# Nanobody variants against a Streptomyces TetR-like protein

The target was a TetR-like C-terminal domain-containing protein from Streptomyces.

Target sequence, possibly a single domain: MFGNKAGLLSSLYEEAVRLFVARLAAIHPTDNPANDVIRLGLAYRDYAVANPYLYAVLFSDRTVRCRSESDRPREVVEAYRPLVDAVRRGQRAGQFSSASAPEVIALSVWGTAHGLVSLVLSGNEPSELAVADCYERTLRALVAGWREEGRVPAFVDVT

Starting nanobody, numbered sequentially: QVQLVESGGGLVQAGGSLRLSCAASGSIGIIDLMGWYRQAPGKQRDFLAVIDSDGATYYADSVKGRFTISRDNAKNTAYLQMNSLKVEDTAVYYCAAVEEYDDDSDYWGQGTQVTVSS

Here is the predicted structure of the unmutated complex.
């Protein structure tokens, strides 16, 4: 009996976070921040495909307690920071609109990546469309959309 | 109330193999996760491998390719096959388990010594 709070599920969660942070940290900034965002999105997919069990653990309801009890606050948020930083650099370079906070743009990228990857790993892909065929293309379209913010037609105002 | 008993430890030469067993008893429900850790003298406990009731596995990088976890659900027993052993693998090896729907409690064995000589 070791008498500590670290359990098997907590150990898996910490390992999932460690590998996730390490994979994204290996994507070093370049002179092309918009491309760096795409590279981070590709690294996200590569992590999930190579480690489907750990990826599931990151988002499992069973690890909610592990996330709230961690002595190392917000390690998942630290993996998110390279994405925010890349967006911020892209805004300074004129590659993304400055009308939205870089966190908003980064969250849209993360949410899209998560959704596509989760469809693959849960076996819920449409049979006529594989995420492998459209993942990078979808991320690039999203980045282009944030570059063009303010130049697209406004949605209908129902006020 | 779940009790875990490890066995199969011992002395082995570098490059050799050992198979550890972890038998669980006293479980009222399904044992969801079974896993292995090790602790060398003066070191923190290291996670090694885990297997769920459906047979899905995960391995720490330090043992991936050399160690294989498996389980026999009928016997509530997990196994750790350790190949290509190195002196650095010398440690006390511990089994852990989590019951389905009881995420607040891990069960731990007493440990079994593995010693790898050069």
């Amino acid at each position: 009996m070791f008498g500590n709070k670290a359990g098997l599920l907590s150990s898996l969660y910490e390992e999932a976070v460690r590998l996730f942070v390490a994979r994204l940290a290996a994507i070093h900034p370049t002179d092309n921040p918009a491309n760096d965002v795409i590279r981070l999105g590709l690294a996200y997919r590569d992590y999930a495909v190579a480690n489907p069990y750990l990826y599931a653990v990151l988002f499992s309801d069973r690890t909610v307690r592990c996330r709230s009890e961690s002595d190392r606050p917000r390690e998942v948020v630290e993996a998110y920071r390279p994405l925010v930083d890349a967006v911020r650099r892209g805004q300074r370079a004129g590659q993304f609109s400055s009308a939205s906070a870089p966190e908003v743009i980064a969250l849209s990228v993360w949410g899209t990546a998560h959704g596509l990857v989760s469809l693959v790993l849960s076996g819920n892909e449409p049979s006529e469309l594989a995420v492998a065929d459209c993942y990078e293309r979808t991320l690039r379209a999203l980045v282009a959309g944030w570059r063009e913010e303010g130049r697209v037609p406004a949605f209908v105002d129902v006020t | 109330q779940v009790q875990l008993v490890e066995s199969g430890g011992g002395l082995v030469q570098a490059g050799g193999s050992l198979r550890l067993s972890c038998a669980a008893s006293g479980s009222i429900g399904i044992i969801d996760l079974m896993g292995w850790y090790r602790q060398a003298p003066g070191k923190q406990r290291d996670f090694l491998a885990v297997i769920d009731s459906d047979g899905a596995t995960y391995y720490a990088d330090s043992v991936k390719g050399r160690f294989t976890i498996s389980r026999d659900n009928a016997k509530n027993t997990a196994y750790l096959q350790m190949n290509s052993l190195k002196v650095e693998d010398t440690a006390v090896y511990y089994c852990a388990a989590v019951e389905e729907y009881d995420d607040d409690s891990d069960y731990w064995g007493q440990g079994t010594q593995v010693t790898v000589s050069s």

Every structure and effect reported here came from a computed assessment of the interface, not from measurement.

1. M34->L + G35->L + Y58->H changed two CDR1 residues that grazed target L8, and a CDR2 tyrosine that hydrogen-bonded to target E15 and lay against E15, L19 and L54. For binding, the combination was predicted to be detrimental, and the starting design remained the current lead. The variant had no reliable placement on the target. Crowding at position 35 or a smaller ring at 58 could have been responsible.

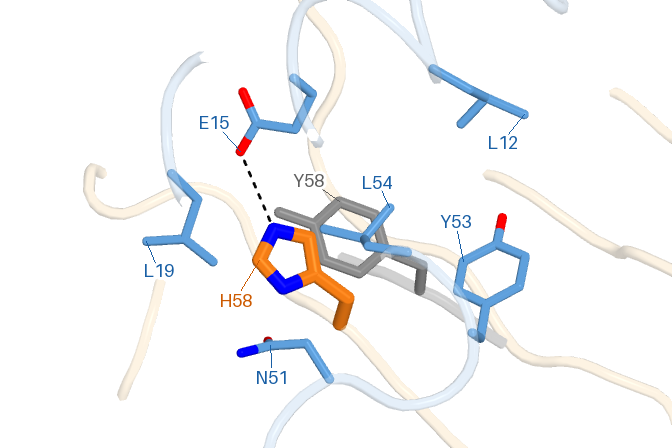
Y58->H near target E15, L19 and L54, with the old side chain in gray, the new one in orange and target residues in blue. Each close-up shows one of several predicted models, with close polar atoms joined by dashes; some don't hold up in repeat predictions, and the text doesn't count them.

2. D32->I + L33->Y + D103->Y replaced both aspartates that formed salt bridges with target R62, along with a CDR1 leucine that touched target L8, L9 and Y53. D103, in CDR3, also touched target L9. Against the current lead, these changes lowered predicted affinity. No dependable complex emerged, leaving lost charge pairing and added bulk as possible causes.

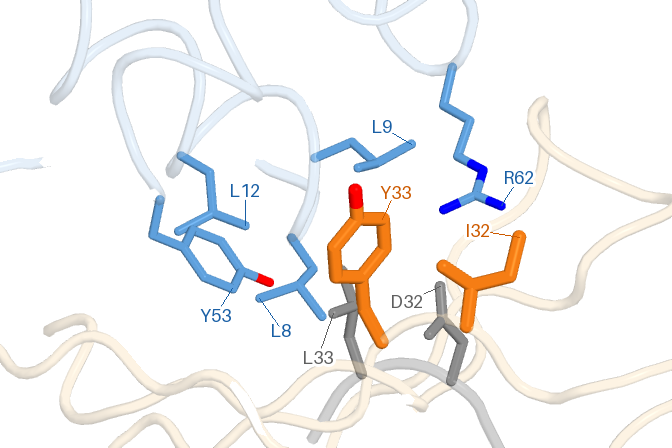
L33->Y and D32->I with target L8, L9, Y53 and R62.

3. G35->N put a polar side chain on the glycine that lightly brushed target L8. Introducing it was expected to lower binding. The new contacts could not be established, but this position probably had little room for a side chain, which would also fit the result with leucine in variant 1.

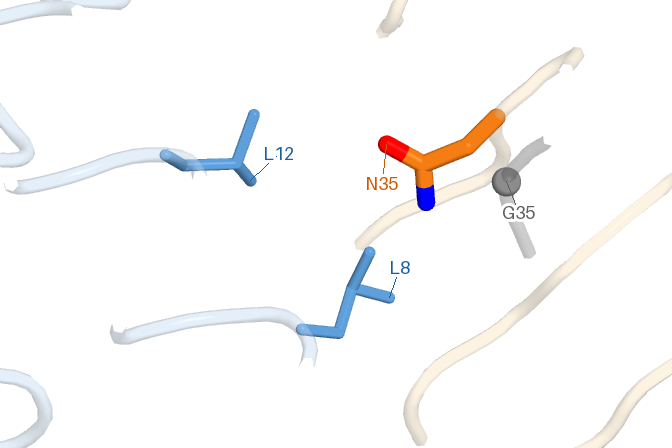
G35->N beside target L8 and L12.

4. Y58->E put an acid in place of the tyrosine that met target E15, L19 and L54. As far as modelled binding went, the change was detrimental. The binding geometry was uncertain, but glutamate would plausibly repel target E15 and cover the leucines poorly.

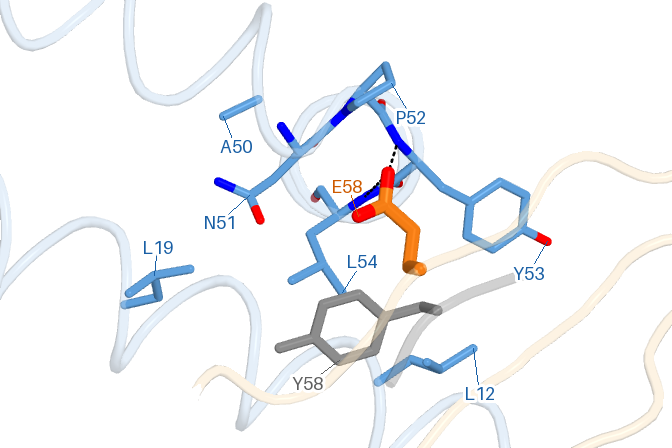
Y58->E among target L12, L19, Y53 and L54.

5. V50->E + D104->N + D106->N altered a CDR2 valine resting on target L8, L12 and Y53, and two CDR3 aspartates. D104 formed a salt bridge with target R65, while D106 lay against target G7 and L8 and hydrogen-bonded to the L8 backbone. With the current lead as the baseline, the set lowered computed affinity. The variant was not placed with confidence. A charge among leucines could have been costly, as could neutralizing either aspartate.

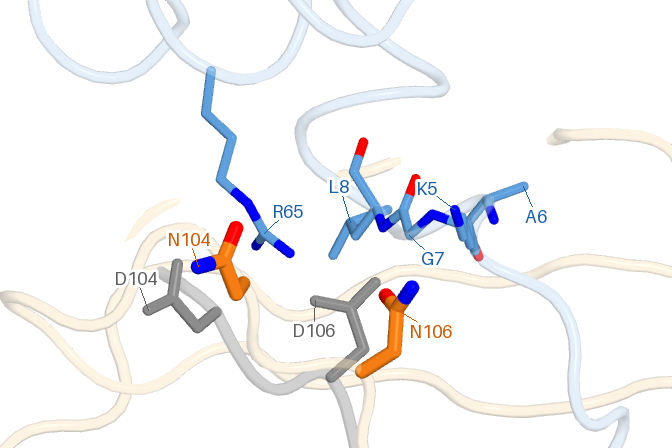
D106->N and D104->N, overlaid on the earlier design's pose, with target G7, L8 and R65.

6. A56->R lengthened a small CDR2 residue that touched target Y53. Introducing it was predicted to leave binding about the same, and the current lead stayed. The arginine made no persistent target contact, suggesting that the alanine's contact had been dispensable.

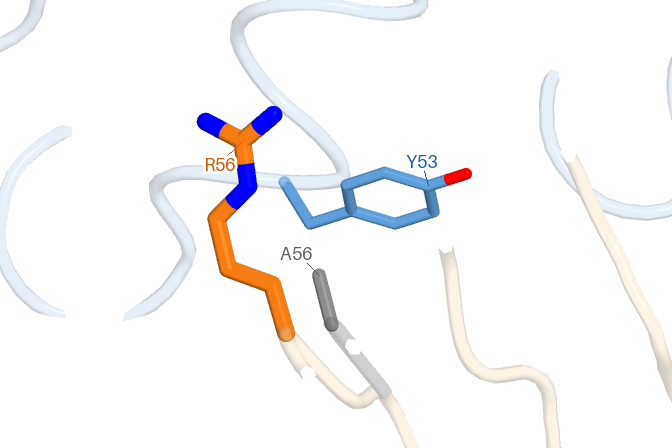
A56->R near target Y53.

7. V50->E + D52->H + D103->Q changed the valine on target L8, L12 and Y53, a CDR2 aspartate against target Y53, and the aspartate that met target L9 and R62. The predicted effect on binding was detrimental, and no trustworthy arrangement of the chains resulted. V50->E was shared with variant 5 but was not isolated in either, so the loss could not be assigned to it.

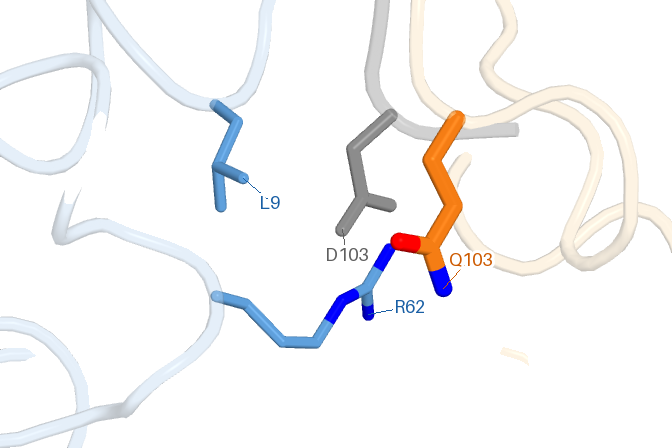
D103->Q, superimposed on the earlier design's pose, with target L9 and R62.

8. Y58->I swapped the tyrosine at target E15, L19 and L54 for a branched hydrophobic residue. Relative to the current lead, it lowered predicted affinity. The interface was left unresolved. Together with the histidine and glutamate variants, this suggested that the site needed tyrosine's combination of a broad ring for the leucines and a hydroxyl for target E15.

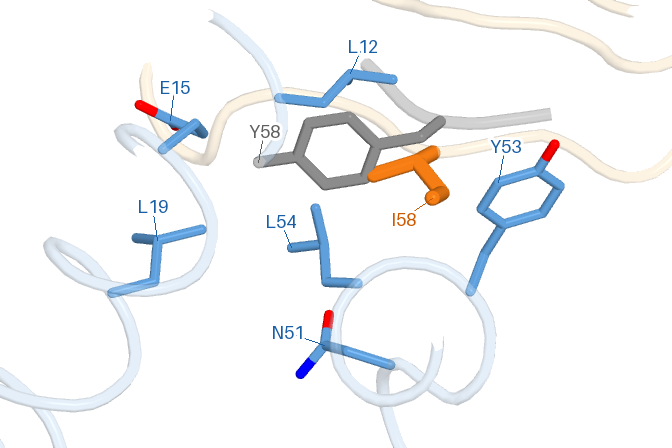
Y58->I with target L12, E15, L19 and L54.

9. S105->V changed a CDR3 serine that had no consistent contact with the target. Introducing it was predicted to raise binding, and this variant became the current lead. The valine made no stable contact either, and neighboring D106 stopped packing against target L8 while keeping its hydrogen bond to that backbone. The contacts did not explain the gain, though a beta-branched residue may have restrained the loop.

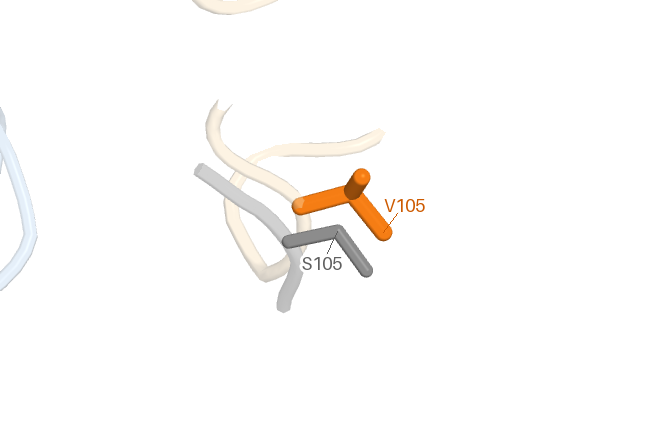
S105->V, with no target residue close enough to be drawn.

10. D106->E extended the aspartate that sat against target G7 and hydrogen-bonded to the target L8 backbone. In terms of computed binding, it was detrimental. No reliable complex was obtained. Because the charge was unchanged, the extra methylene probably spoiled a close fit to the backbone.

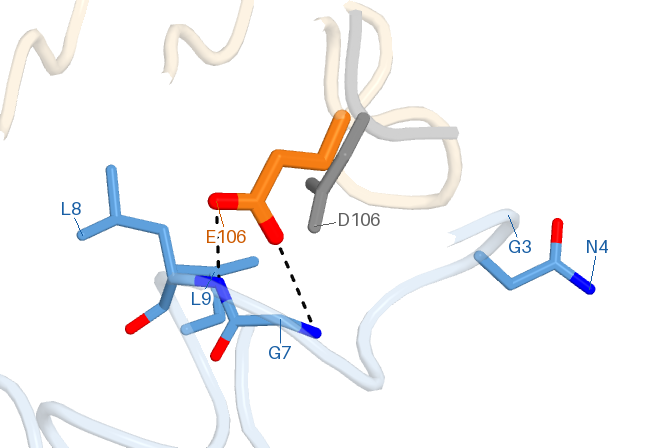
D106->E near target N4, G7, L8 and L9.

11. D52->V removed the charge from a residue lying against target Y53. It kept predicted affinity near that of the current lead and was not carried forward. Valine still touched target Y53, which gained a hydrogen bond from binder D32 and packing from L33 but lost contact with A56. Binder Y58 hydrogen-bonded to the target Y53 backbone instead of E15, and binder F47 left target L12. These gains and losses may have roughly cancelled.

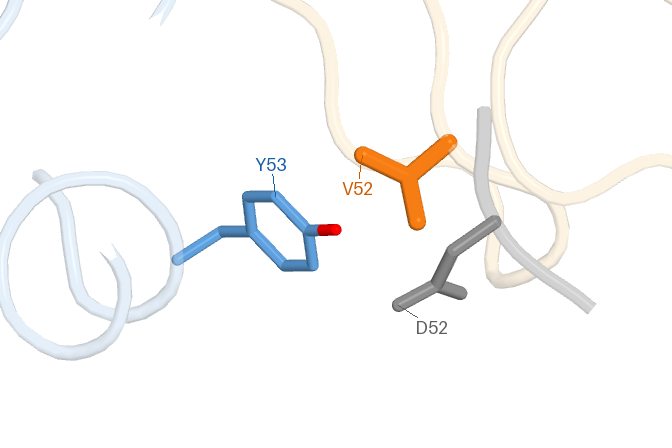
D52->V beside target Y53.

12. A56->R again replaced the alanine touching target Y53, this time with S105->V present. Introducing it was expected to raise binding, and the variant became the current lead. The arginine lay against target Y53, while framework F47 shifted from target L12 to E15. Arginine can rest along an aromatic ring, and the contrast with variant 6 suggested that its benefit depended on the rest of the binder.

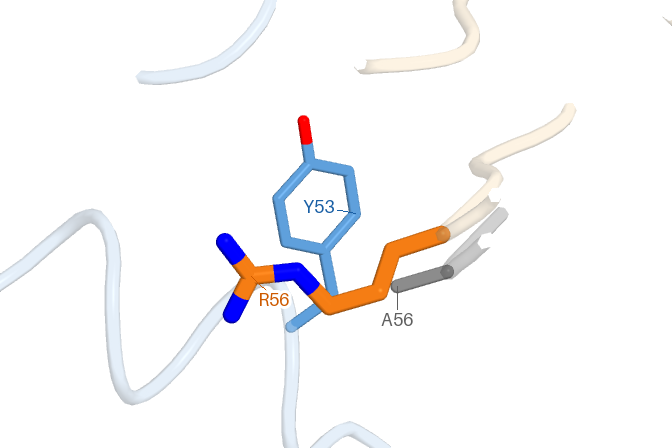
A56->R with target Y53.

13. D52->Q put a longer, neutral side chain in place of the aspartate against target Y53. As far as predicted binding went, it was detrimental. Glutamine still touched target Y53, so the contacts offered no explanation. Since valine had been tolerated in the preceding lead, length seemed a likelier cause than lost charge.

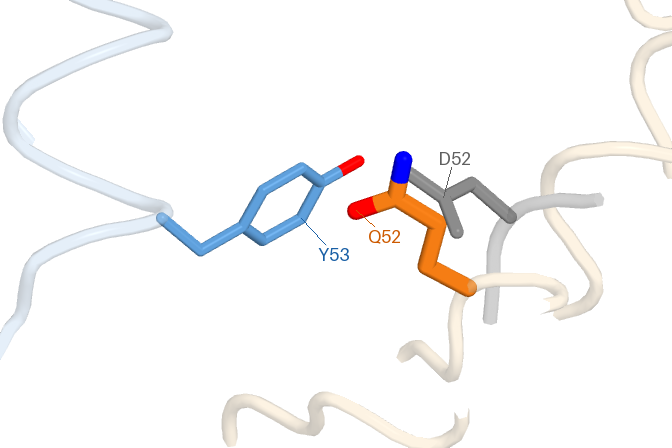
D52->Q next to target Y53.

14. L33->I + Y58->T + D104->G changed the leucine on target L8 and L9, the tyrosine on target L12, E15, L19 and L54, and the aspartate paired with target R65. Compared with the current lead, the set sharply lowered modelled affinity. No convincing binding mode remained. Losing the ring and the salt bridge may both have mattered, as may the altered branching at position 33.

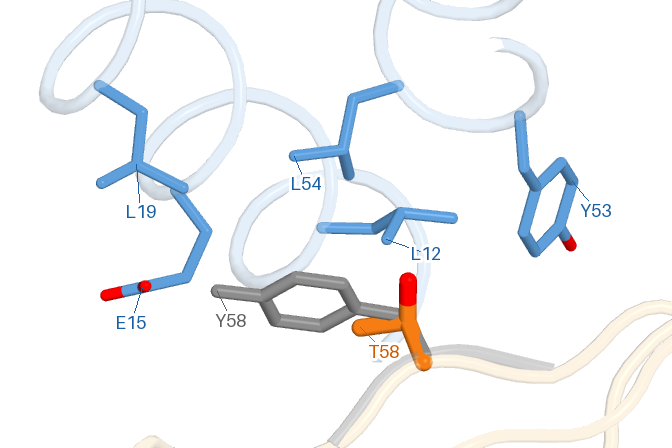
Y58->T, laid onto the earlier design's pose, with target L12, E15, L19 and L54.

15. V50->F + D52->R + D103->Y enlarged the valine on target L8 and L12, the aspartate on target Y53, and the aspartate at target L9 and R62. Introducing these was predicted to lower binding greatly. The nanobody could not be positioned reliably. Overfilling the CDR2 surface and removing a salt bridge to target R62 were plausible but inseparable causes.

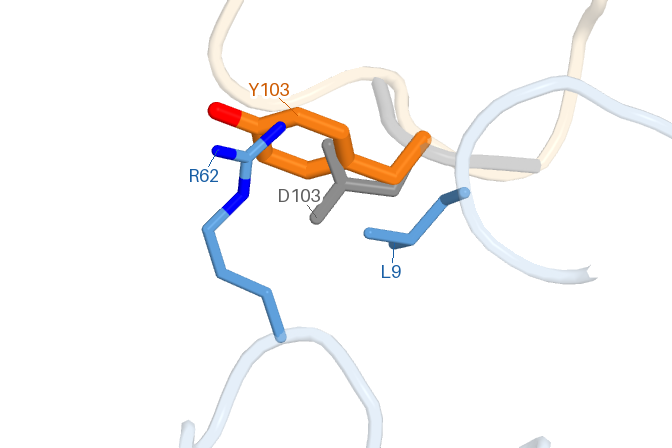
D103->Y, overlaid on the earlier design's pose, with target L9 and R62.

16. T57->L + E100->L + Y101->G changed a CDR2 threonine that skimmed target Y53 and two CDR3 residues without lasting target contacts. For binding, the combination was predicted to be beneficial, and it joined the current lead. L57 still only skimmed target Y53, and the other two gained no regular contact. The effect may have come through loop shape, but no single change could be credited.

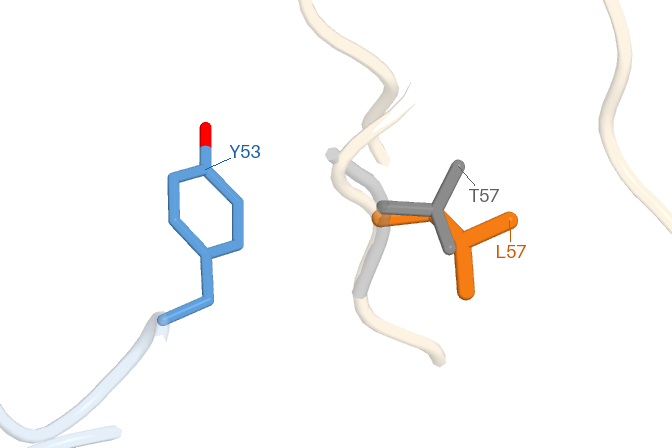
T57->L near target Y53.

17. L33->F put an aromatic ring in place of the leucine against target L8 and L9. With the current lead as the baseline, it greatly lowered predicted affinity. No credible placement was found. The ring was probably too bulky for this spot, which would also fit the tyrosine in variant 2.

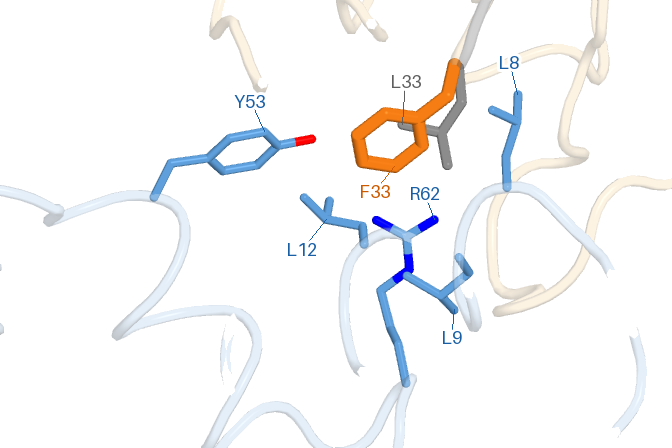
L33->F, superimposed on the earlier design's pose, with target L8, L9, L12 and Y53.

The best design overall was variant 16, carrying A56->R + T57->L + E100->L + Y101->G + S105->V. Its predicted binding was far better than that of the starting design, and its interface was modelled with moderate confidence.

Final sequence: QVQLVESGGGLVQAGGSLRLSCAASGSIGIIDLMGWYRQAPGKQRDFLAVIDSDGRLYYADSVKGRFTISRDNAKNTAYLQMNSLKVEDTAVYYCAAVELGDDDVDYWGQGTQVTVSS

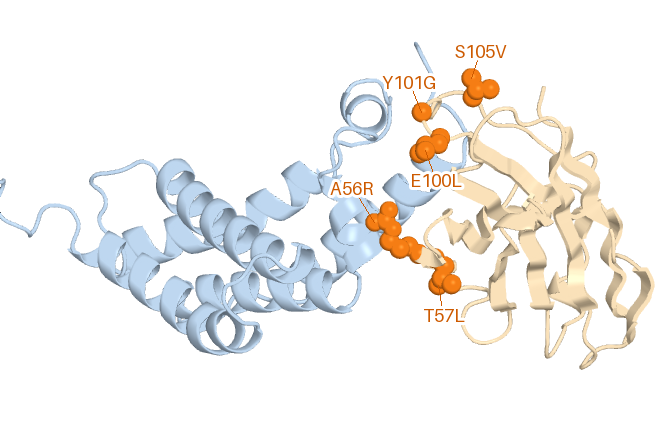
The whole final complex, with the target in pale blue, the binder in pale orange and side chains that differ from the start as orange spheres.

The predictions favored a closely fitted hydrophobic surface around target L8, L9 and L12, supplied by binder L33, Y37, F47, V50, A96 and V98, with glycine kept at 35. Binder Y37 also hydrogen-bonded to target S11 and the backbone of G7 and L8. Tyrosine was preferred at 58, where it spanned target E15 and nearby leucines, and aspartate at 106, against the target L8 backbone. Around this core, binder D32 and D103 paired with target R62, D104 with target R65, and D61 with target R18, although none of these acids was changed alone.

The predicted gains came at the margins, from valine at 105, arginine at 56 once that valine was present, and the joint changes at 57, 100 and 101. The predictions argued against an aromatic ring at 33, a side chain at 35, longer residues at 52 or 106, and replacing Y58. Less certainly, they also disfavored charge or bulk at 50 and removing the acids that faced the target's arginines.